Designing a nanobody against L-rhamnose 1-epimerase

The target is a bacterial L-rhamnose 1-epimerase: MERFAWKATVKEGKLEEYKYRHANIWPEMKQVLKEAGISNYTIWNVGNELFGYFECEKGVAYAEKYQAESPVVDKWNEYMKDVMVMEMDPKTGAQPKMQQVFFLP

The starting nanobody, numbered sequentially along its chain, is: QVQLQESGGGLVQSGGSLRLSCAASRNISIFRTMGWYRQAPGNQRELVASIKKDGDTNYVDSVKGRFTISRDIAENTVYLQMNSLNPEDTAVYYCKGLIGRIHGSVPYWGKGTQVTVSS

Structure prediction before any mutation:
């Protein structure tokens, strides 16, 4: 069991649309999450800041590979691009990695 | 994780040709989009050409008819064939790839390769 967290930003004025699209998440996206071994997936906001957390039953590397190979994820990324942006490290241009600082089993 | 490495840059006379290569450490079929960007001194990095998973290509107007983006999935390599080069094409050229994630697409960049076109 591995854990993954992410941070992103909702575009100005798009928070309710972001919530709506997740409330009406595509059945095929639900299947992608299941097949990728993703569970206990929650997304939280404060203002336009988004925070996500999920657990990877098959490990993060497996989940990342499954996502990268999925045409459904590609369609979802295109669909969601008008409501959110992924935060990038301005120095490296890469996605900042969130680090786990505490765990209580 | 994913590494992109450009090669094929150099010095060429105006009117000449170069072919840039971008070798990936992973199967390039996983990228939603791969592309070439360039940056001249004092300018912002700009899109030159891109290619999607389905093979669709896109070009900035200034290179249409002169540059061709292509890929060889078996070699894990994306190419930029640059013909009829002029001094305005002088820049560092960067390879970029986008990989899909459930929480948004993730970009990967190469380190760049210098192209210099002399008059």
């Amino acid at each position: 069991m591995e854990r993954f967290a992410w941070k992103a930003t909702v575009k100005e004025g798009k928070l309710e649309e972001y919530k709506y699209r997740h409330a009406n998440i595509w059945p095929e996206m639900k299947q992608v999450l299941k097949e990728a071994g993703i569970s206990n997936y929650t997304i939280w906001n404060v203002g336009n800041e988004l925070f996500g957390y999920f657990e990877c039953e098959k490990g993060v590397a497996y989940a990342e590979k499954y996502q990268a190979e999925s045409p459904v994820v590609d369609k979802w990324n295109e669909y969601m691009k008008d409501v959110m942006v992924m935060e990038m490290d301005p120095k490296t241009g890469a996605q900042p990695k969130m680090q786990q600082v505490f765990f209580l089993p | 994780q994913v590494q992109l490495q450009e090669s094929g840059g150099g010095l060429v006379q105006s009117g000449g040709s170069l072919r840039l290569s971008c070798a990936a450490s992973r199967n390039i079929s996983i990228f939603r989009t791969m592309g070439w960007y360039r940056q001249a001194p004092g300018n912002q990095r700009e899109l030159v050409a891109s290619i999607k998973k389905d093979g669709d290509t896109n070009y900035v107007d200034s290179v249409k008819g002169r540059f061709t983006i292509s890929r060889d999935i078996a070699e894990n390599t994306v190419y930029l064939q640059m013909n009829s080069l002029n001094p305005e094409d002088t820049a560092v050229y960067y390879c970029k790839g986008l990989i899909g994630r459930i929480h948004g697409s993730v970009p990967y960049w190469g380190k760049g390769t210098q192209v210099t076109v002399s008059s």

All structures and binding changes here are computed rather than measured, and reflect how a structure prediction model rates each variant's interface.

What happens when the nanobody's CDR3 loop takes p.Gly100Ser, p.His103Tyr and p.Pro107Ala? Predicted binding is much stronger, and this candidate becomes the current lead. Gly100 only grazed the target, whereas serine rests against its Val73 and hydrogen-bonds to Asp74 and Asn77. Tyr103 keeps histidine's contacts with the target's aromatic Phe4 and Trp6, trading Met86 for Met88 and Gln95. Ala107, with the backbone NH that proline lacks, forms a backbone hydrogen bond with target Ala94. Any of the three could contribute.

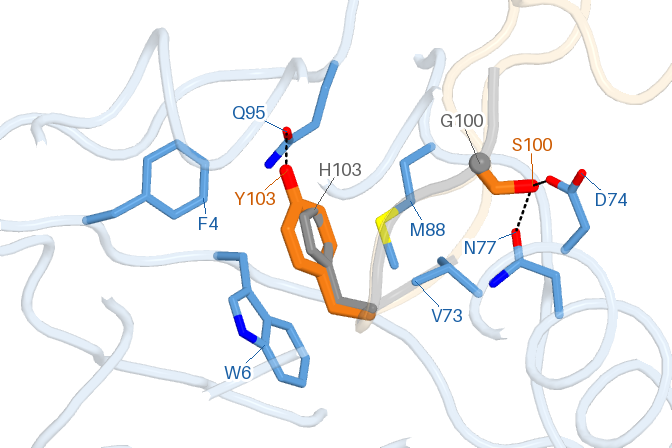
Binder replacements p.His103Tyr and p.Gly100Ser with target Phe4, Trp6, Asp74 and Asn77; old side chains are gray, new ones orange and target residues blue. These views use one predicted model apiece and draw its polar contacts as dashes; the text follows the consensus of the predictions, so the two can differ.

How does the lead respond to p.Leu98Glu, p.Val106Ile and p.Ala107Asp, also in CDR3? It is predicted to bind more weakly. Glu98 loses leucine's contact with target Glu87, Ile106 only skims the surface, and Asp107 gives up target Ala94 and Asp89. Placing acids near acids is a plausible cause.

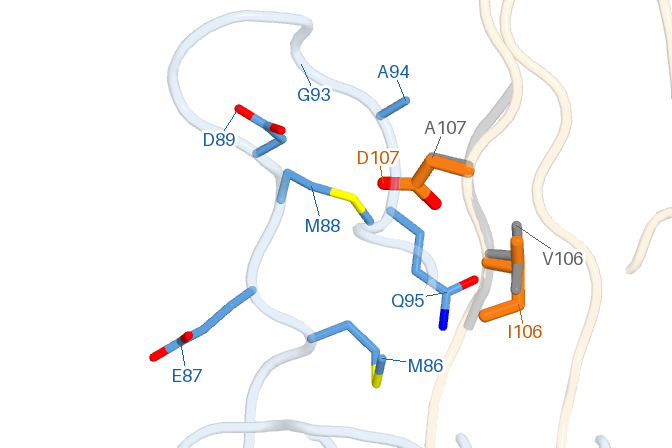
Binder p.Val106Ile and p.Ala107Asp with target Met88, Asp89, Ala94 and Gln95.

What about p.Lys53Leu in CDR2, with p.Ser100Asp and p.Ile102Val? These are expected to reduce affinity sharply, and the model cannot place the nanobody reliably. Judging from the lead, leucine removes a salt bridge to target Asp74, and Asp100 would face that same acid. Valine would also fill less of Ile102's pocket, lined by target Met29, Leu33, Tyr41, Phe54, Gln67 and Val73.

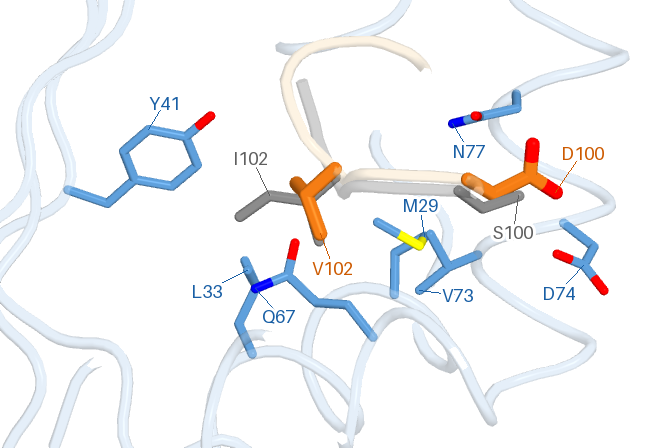
Binder p.Ile102Val and p.Ser100Asp, overlaid on the lead's pose, with target Met29, Leu33 and Asp74.

Where do p.Lys96Val, p.Ser100Tyr and p.Ile102Asn take CDR3? Predicted binding is far weaker, and the nanobody shifts. Val96 loses the salt bridge to target Glu87, and bulky Tyr100 lacks serine's hydrogen bonds. Asn102 finds new hydrogen bonds but leaves target Met29, Phe54 and Val73, probably a poor exchange in a greasy pocket.

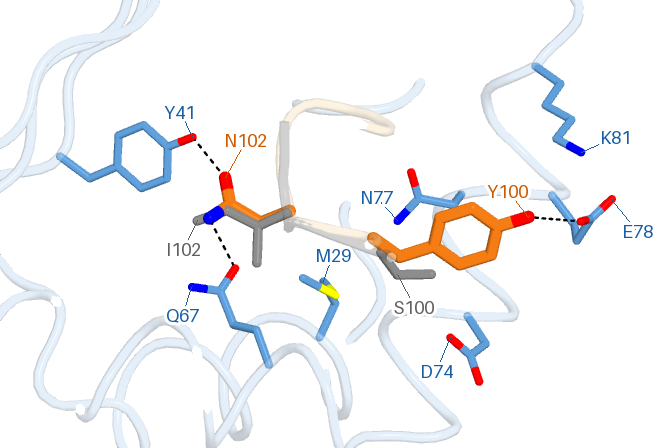
Binder p.Ile102Asn and p.Ser100Tyr with target Tyr41, Gln67 and Asn77.

Next, what do p.Ile99Phe, p.Arg101Ala and p.Ser105Asp do? The combination is predicted to be deleterious. Phe99 reaches target Glu64 as well as Ala68, but Ala101 loses arginine's contacts with Glu64 and Gln67. Asp105 still bonds to target Asn77, yet the backbone pairing with Met86 and Met88 disappears, which may loosen the loop.

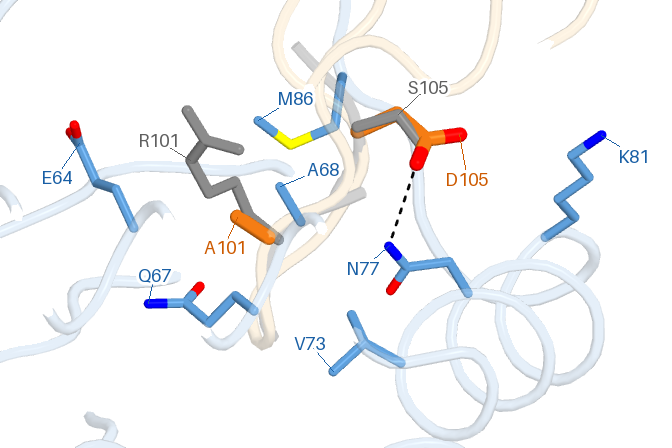
Binder p.Ser105Asp and p.Arg101Ala with target Glu64, Asn77 and Met86.

How does a candidate with p.Leu98Arg, p.Ser100Tyr and p.Arg101His fare? It is predicted to bind much more weakly, with no trustworthy pose. Arginine might seem suited to target Glu87, but tyrosine again displaces the small serine, and histidine offers less reach and charge toward target Glu64.

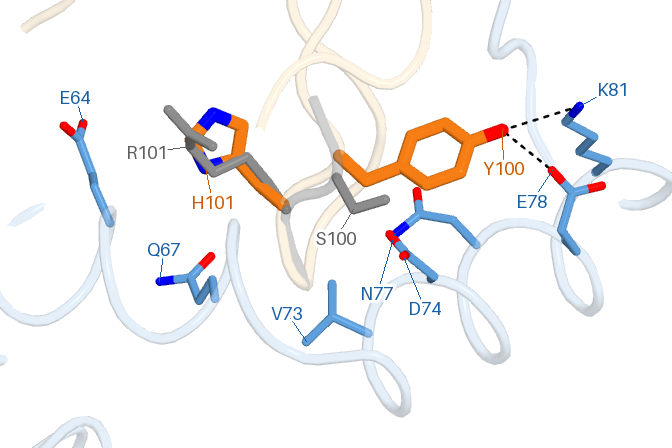
Binder p.Ser100Tyr and p.Arg101His with target Glu64, Asp74 and Asn77.

What if CDR3 carries p.Arg101Lys, p.Ile102Arg and p.Gly104Arg? Predicted affinity drops steeply, and the placement is uncertain. Lysine preserves the charge at 101, but Arg102 would bring one into the hydrophobic pocket. Arg104 may not fit where glycine brushes the target's Asn77, Met84, Met86 and Met88.

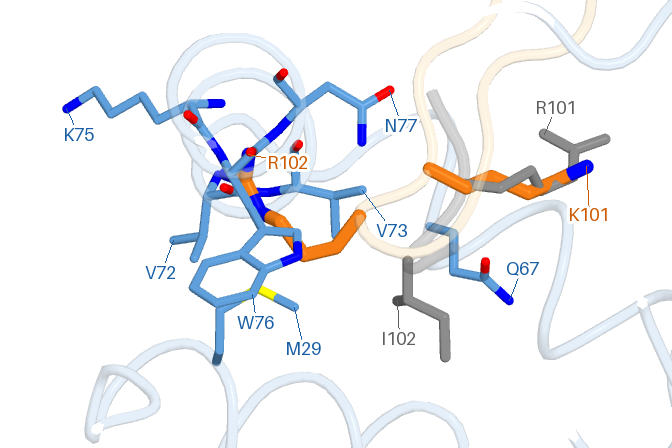
Binder p.Ile102Arg and p.Arg101Lys, overlaid on the lead's pose, with target Met29, Gln67 and Trp76.

And with p.Arg101Gln, p.Gly104Glu and p.Tyr108Leu? Predicted binding is again far weaker, and no dependable complex emerges. Gln101 drops the positive charge near target Glu64, while Glu104 could crowd glycine's spot. Tyr108 bonded to target Gly93 through its backbone, so leucine's effect is unclear.

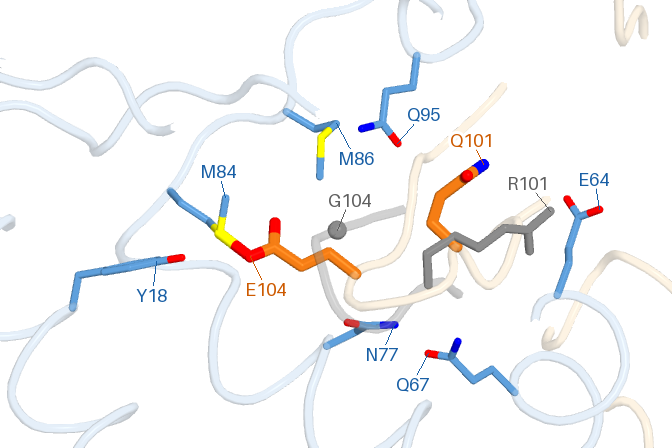
Binder p.Arg101Gln and p.Gly104Glu with target Glu64, Met84 and Met86.

What comes of p.Arg32Lys in CDR1, alongside p.Leu98Asn and p.Tyr103Phe? The set is predicted to be strongly deleterious, and the pose moves. Arg32 made a salt bridge to target Glu78 and a hydrogen bond to Asn77; the shorter lysine keeps neither. Asn98 lets go of target Glu87. Phe103 stays against the target's Phe4 and Trp6, so the damage may lie elsewhere.

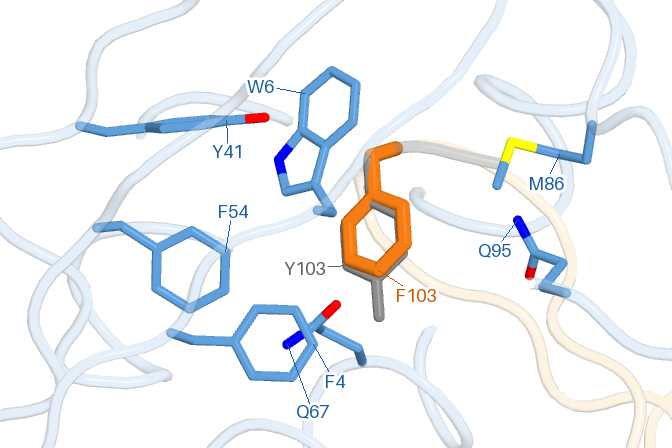
Binder p.Tyr103Phe with target Phe4, Trp6, Phe54 and Met86.

How do p.Lys53Asn, p.Ile102Arg and p.Ala107Gly compare with the lead? They are expected to reduce affinity greatly, leaving the binding mode unresolved. Asparagine cannot form a salt bridge with target Asp74, arginine again seems ill suited to the pocket, and glycine removes the methyl group beside target Asp89.

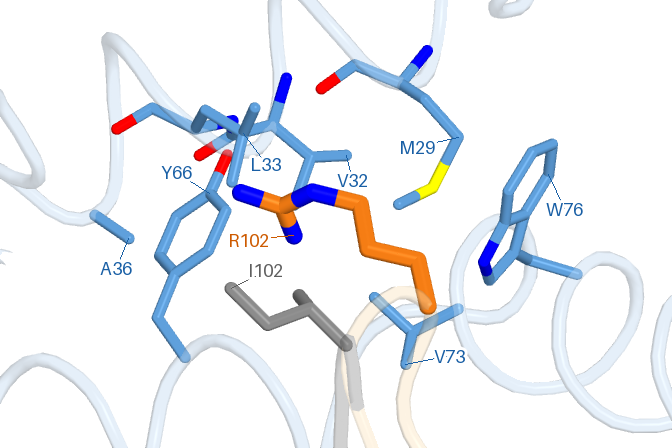
Binder p.Ile102Arg, overlaid on the lead's pose, with target Met29, Leu33 and Trp76.

What is the effect of p.Ser100Pro, p.Tyr103His and p.Ala107Asp? Predicted binding is much weaker, without a credible pose. Proline lacks serine's hydroxyl and may distort the loop. His103 undoes an earlier replacement facing target Phe4 and Trp6, and Asp107 would sit by the like-charged Asp89 of the target.

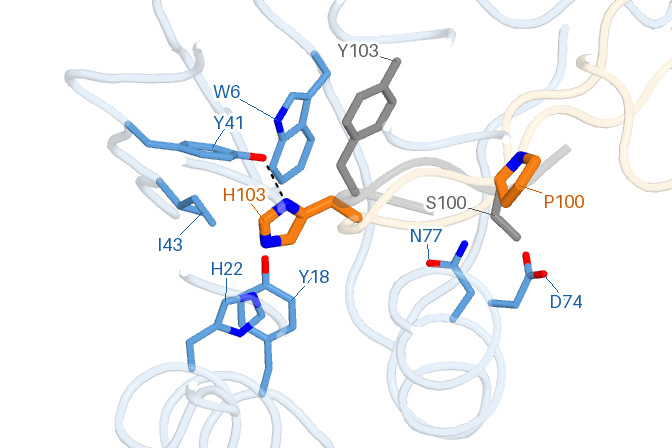
Binder p.Tyr103His and p.Ser100Pro with target Trp6, Asp74 and Asn77.

What follows from p.Ser100Lys, p.Arg101Glu and p.Val106Pro? This candidate is predicted to bind far more weakly, and its position is unreliable. Lysine complements target Asp74 in charge but may be too long for serine's site. Glu101 could repel target Glu64, and proline would constrain the backbone beside target Ala94 and Gln95.

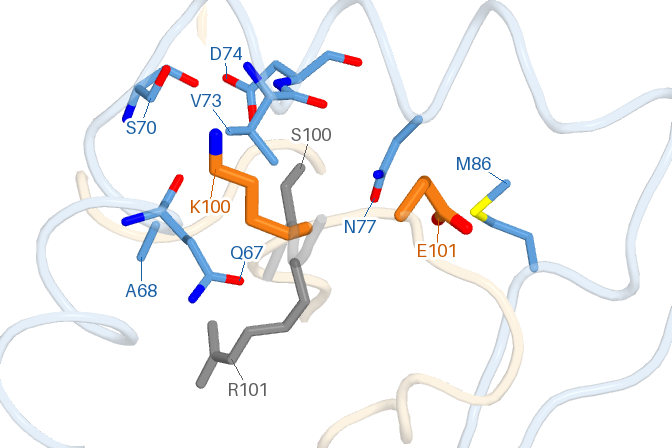
Binder p.Ser100Lys and p.Arg101Glu, overlaid on the lead's pose, with target Gln67, Asp74 and Asn77.

How about p.Leu98Phe, p.Ile99Ala and p.Ser100Gln? The predicted loss of affinity is large, and the model settles on no convincing arrangement. Phenylalanine adds bulk at target Glu87, and alanine offers less surface to target Ala68. Glutamine can hydrogen-bond but is longer than serine, consistent with limited room at 100.

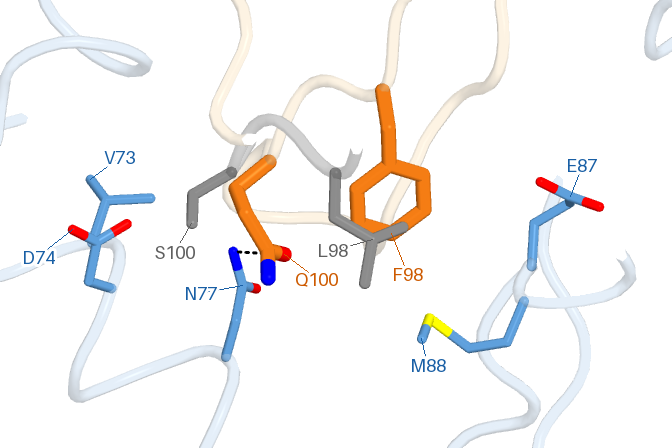
Binder p.Ser100Gln and p.Leu98Phe with target Asp74, Asn77 and Glu87.

What do p.Lys53Arg, p.Ser105Ile and p.Val106Ile bring? They are expected to enhance affinity, and this candidate takes over as the current lead. Arg53 retains the salt bridge to target Asp74. Ile105 trades serine's hydrogen bond for nonpolar contact with target Asn77, while still touching Met86 and pairing with the backbone of Met86 and Met88. Ile106 now meets target Pro96, and binder Ser29 and Gly104 gain hydrogen bonds. Better hydrophobic packing may help, though Ile106 also appeared in a less favored candidate.

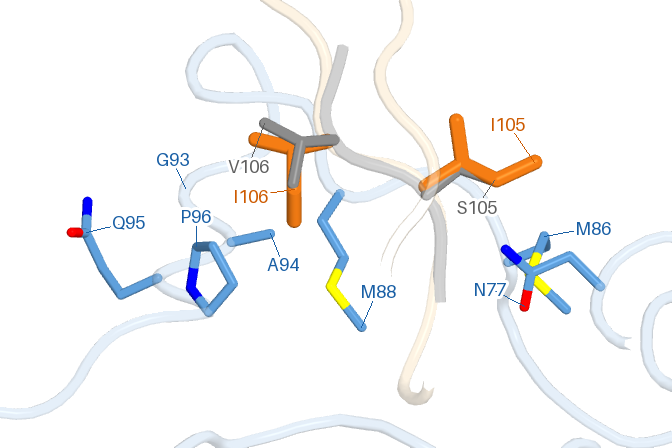
Binder p.Ser105Ile and p.Val106Ile with target Asn77, Met86, Met88 and Pro96.

How does this lead take p.Ile30Pro in CDR1, plus p.Arg101Lys and p.Ile102Leu? Predicted binding is much weaker. Pro30 largely withdraws from target Ala68. Lys101 preserves the salt bridge that arginine makes with target Glu64 in this lead, but loses its other contacts there. Leu102 misses target Met29, Tyr41 and Val73, suggesting that shape matters as well as hydrophobicity.

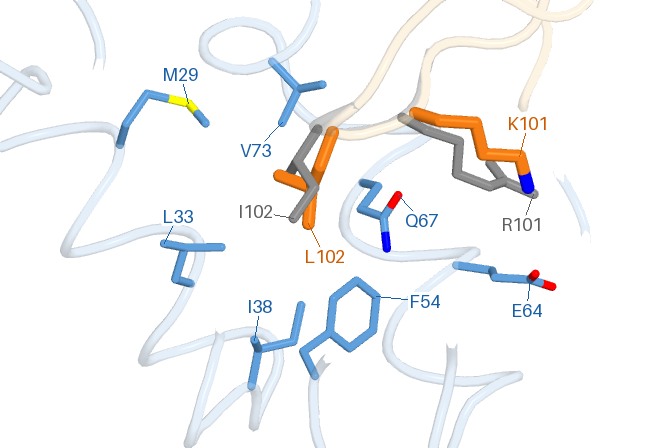
Binder p.Ile102Leu and p.Arg101Lys with target Met29, Leu33, Phe54 and Glu64.

What results from p.Arg26Lys, p.Lys96Ile and p.Ile102His? Together they are predicted to be highly deleterious. Neither residue at CDR1 position 26 engages the target steadily. Ile96 forfeits the salt bridge to target Glu87. His102 occupies the pocket and adds hydrogen bonds to target Tyr41, Gln67 and Trp76, but loses Val73; the polar gains apparently do not compensate.

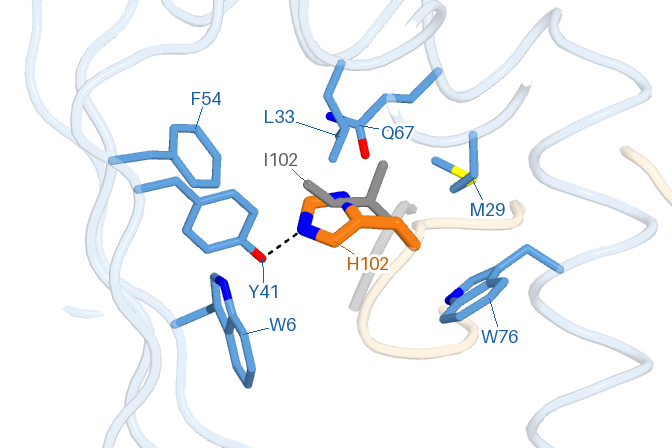
Binder p.Ile102His with target Tyr41, Phe54, Gln67 and Trp76.

What changes with p.Ile30Arg, p.Ile102Thr and p.Ile106Val? The candidate is predicted to bind more weakly. Arg30 keeps target Ala68 but also meets positively charged Lys65. Thr102, branched like isoleucine but smaller, gains a hydrogen bond to target Gln67 and loses Tyr41 and Phe54. Val106 no longer reaches target Pro96. Thinner packing is a likely explanation.

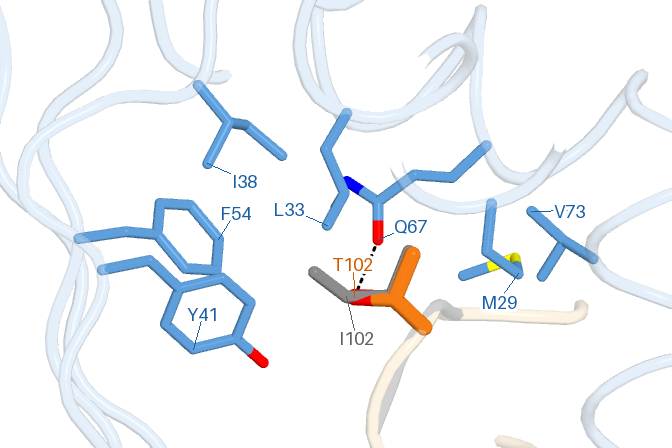
Binder p.Ile102Thr with target Tyr41, Phe54 and Gln67.

Where do p.Ile28Leu, p.Leu98Glu and p.Arg101Gly leave the design? Its predicted binding is far weaker. CDR1 position 28 has no lasting contact either way. Glu98 sits close to target Glu87, probably repelling it, and Gly101 loses every interaction with target Glu64, keeping only the backbone bond to Asn77.

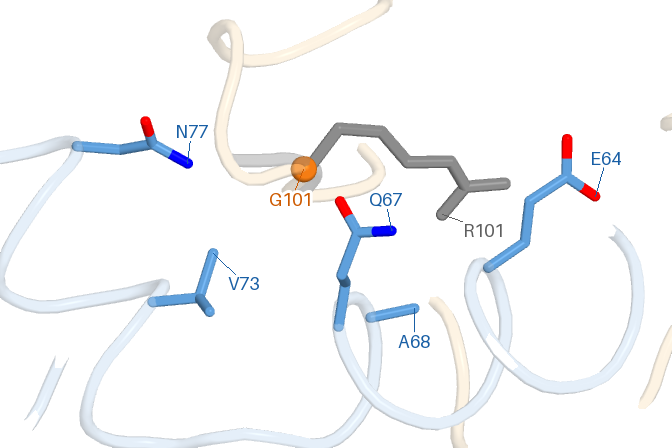
Binder p.Arg101Gly with target Glu64 and Asn77.

What happens with p.Arg53Lys and p.Asp56Ser in CDR2, together with p.Tyr103His? They are expected to reduce affinity. Lys53 still bonds to the backbone of target Ala68 but misses the Asp74 salt bridge, although lysine made it in earlier designs. Position 56 has no steady contact, and His103 touches the same residues as tyrosine, so the contacts explain this only partly.

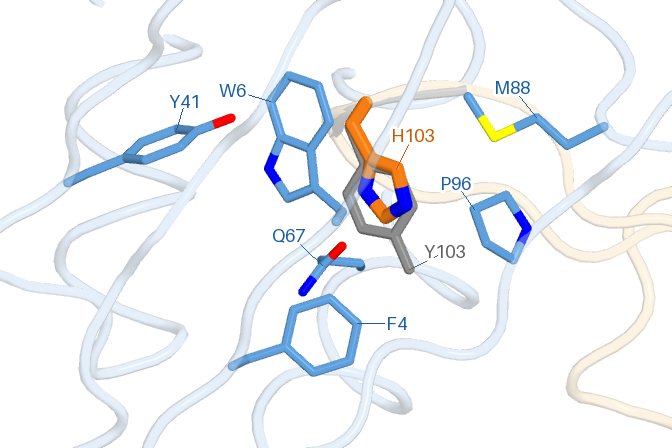
Binder p.Tyr103His with target Phe4, Trp6 and Met88.

The best design overall carries p.Lys53Arg, p.Gly100Ser, p.His103Tyr, p.Ser105Ile, p.Val106Ile and p.Pro107Ala. It has a confidently modelled interface and is predicted to bind much more tightly than the starting nanobody.

Its sequence is: QVQLQESGGGLVQSGGSLRLSCAASRNISIFRTMGWYRQAPGNQRELVASIKRDGDTNYVDSVKGRFTISRDIAENTVYLQMNSLNPEDTAVYYCKGLISRIYGIIAYWGKGTQVTVSS

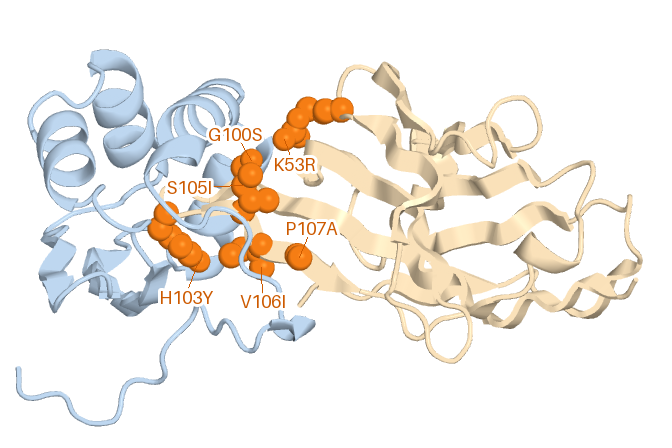
The final complex, with the target pale blue, the binder pale orange and side chains that differ from the start as orange spheres.

Because replacements always came in groups, individual preferences remain inferences. The predictions favor a hydrophobic CDR3 anchor: Ile102 in the pocket around target Met29, Leu33, Tyr41 and Phe54, and Tyr103 against target Phe4 and Trp6. They favor a small hydrogen-bonding serine at binder position 100, glycine at 104, and nonpolar Ile105, Ile106 and Ala107, with the loop's backbone paired to target Met86 and Met88.

Around that anchor, the predictions favor positive side chains facing the target's acids: binder Arg32 to Glu78, Arg53 to Asp74, Lys96 to Glu87 and Arg101 to Glu64. They argue against acids at binder positions 98, 101 and 107, larger side chains at 100 and 104, and giving up Ile102, even for a close relative or extra hydrogen bonds.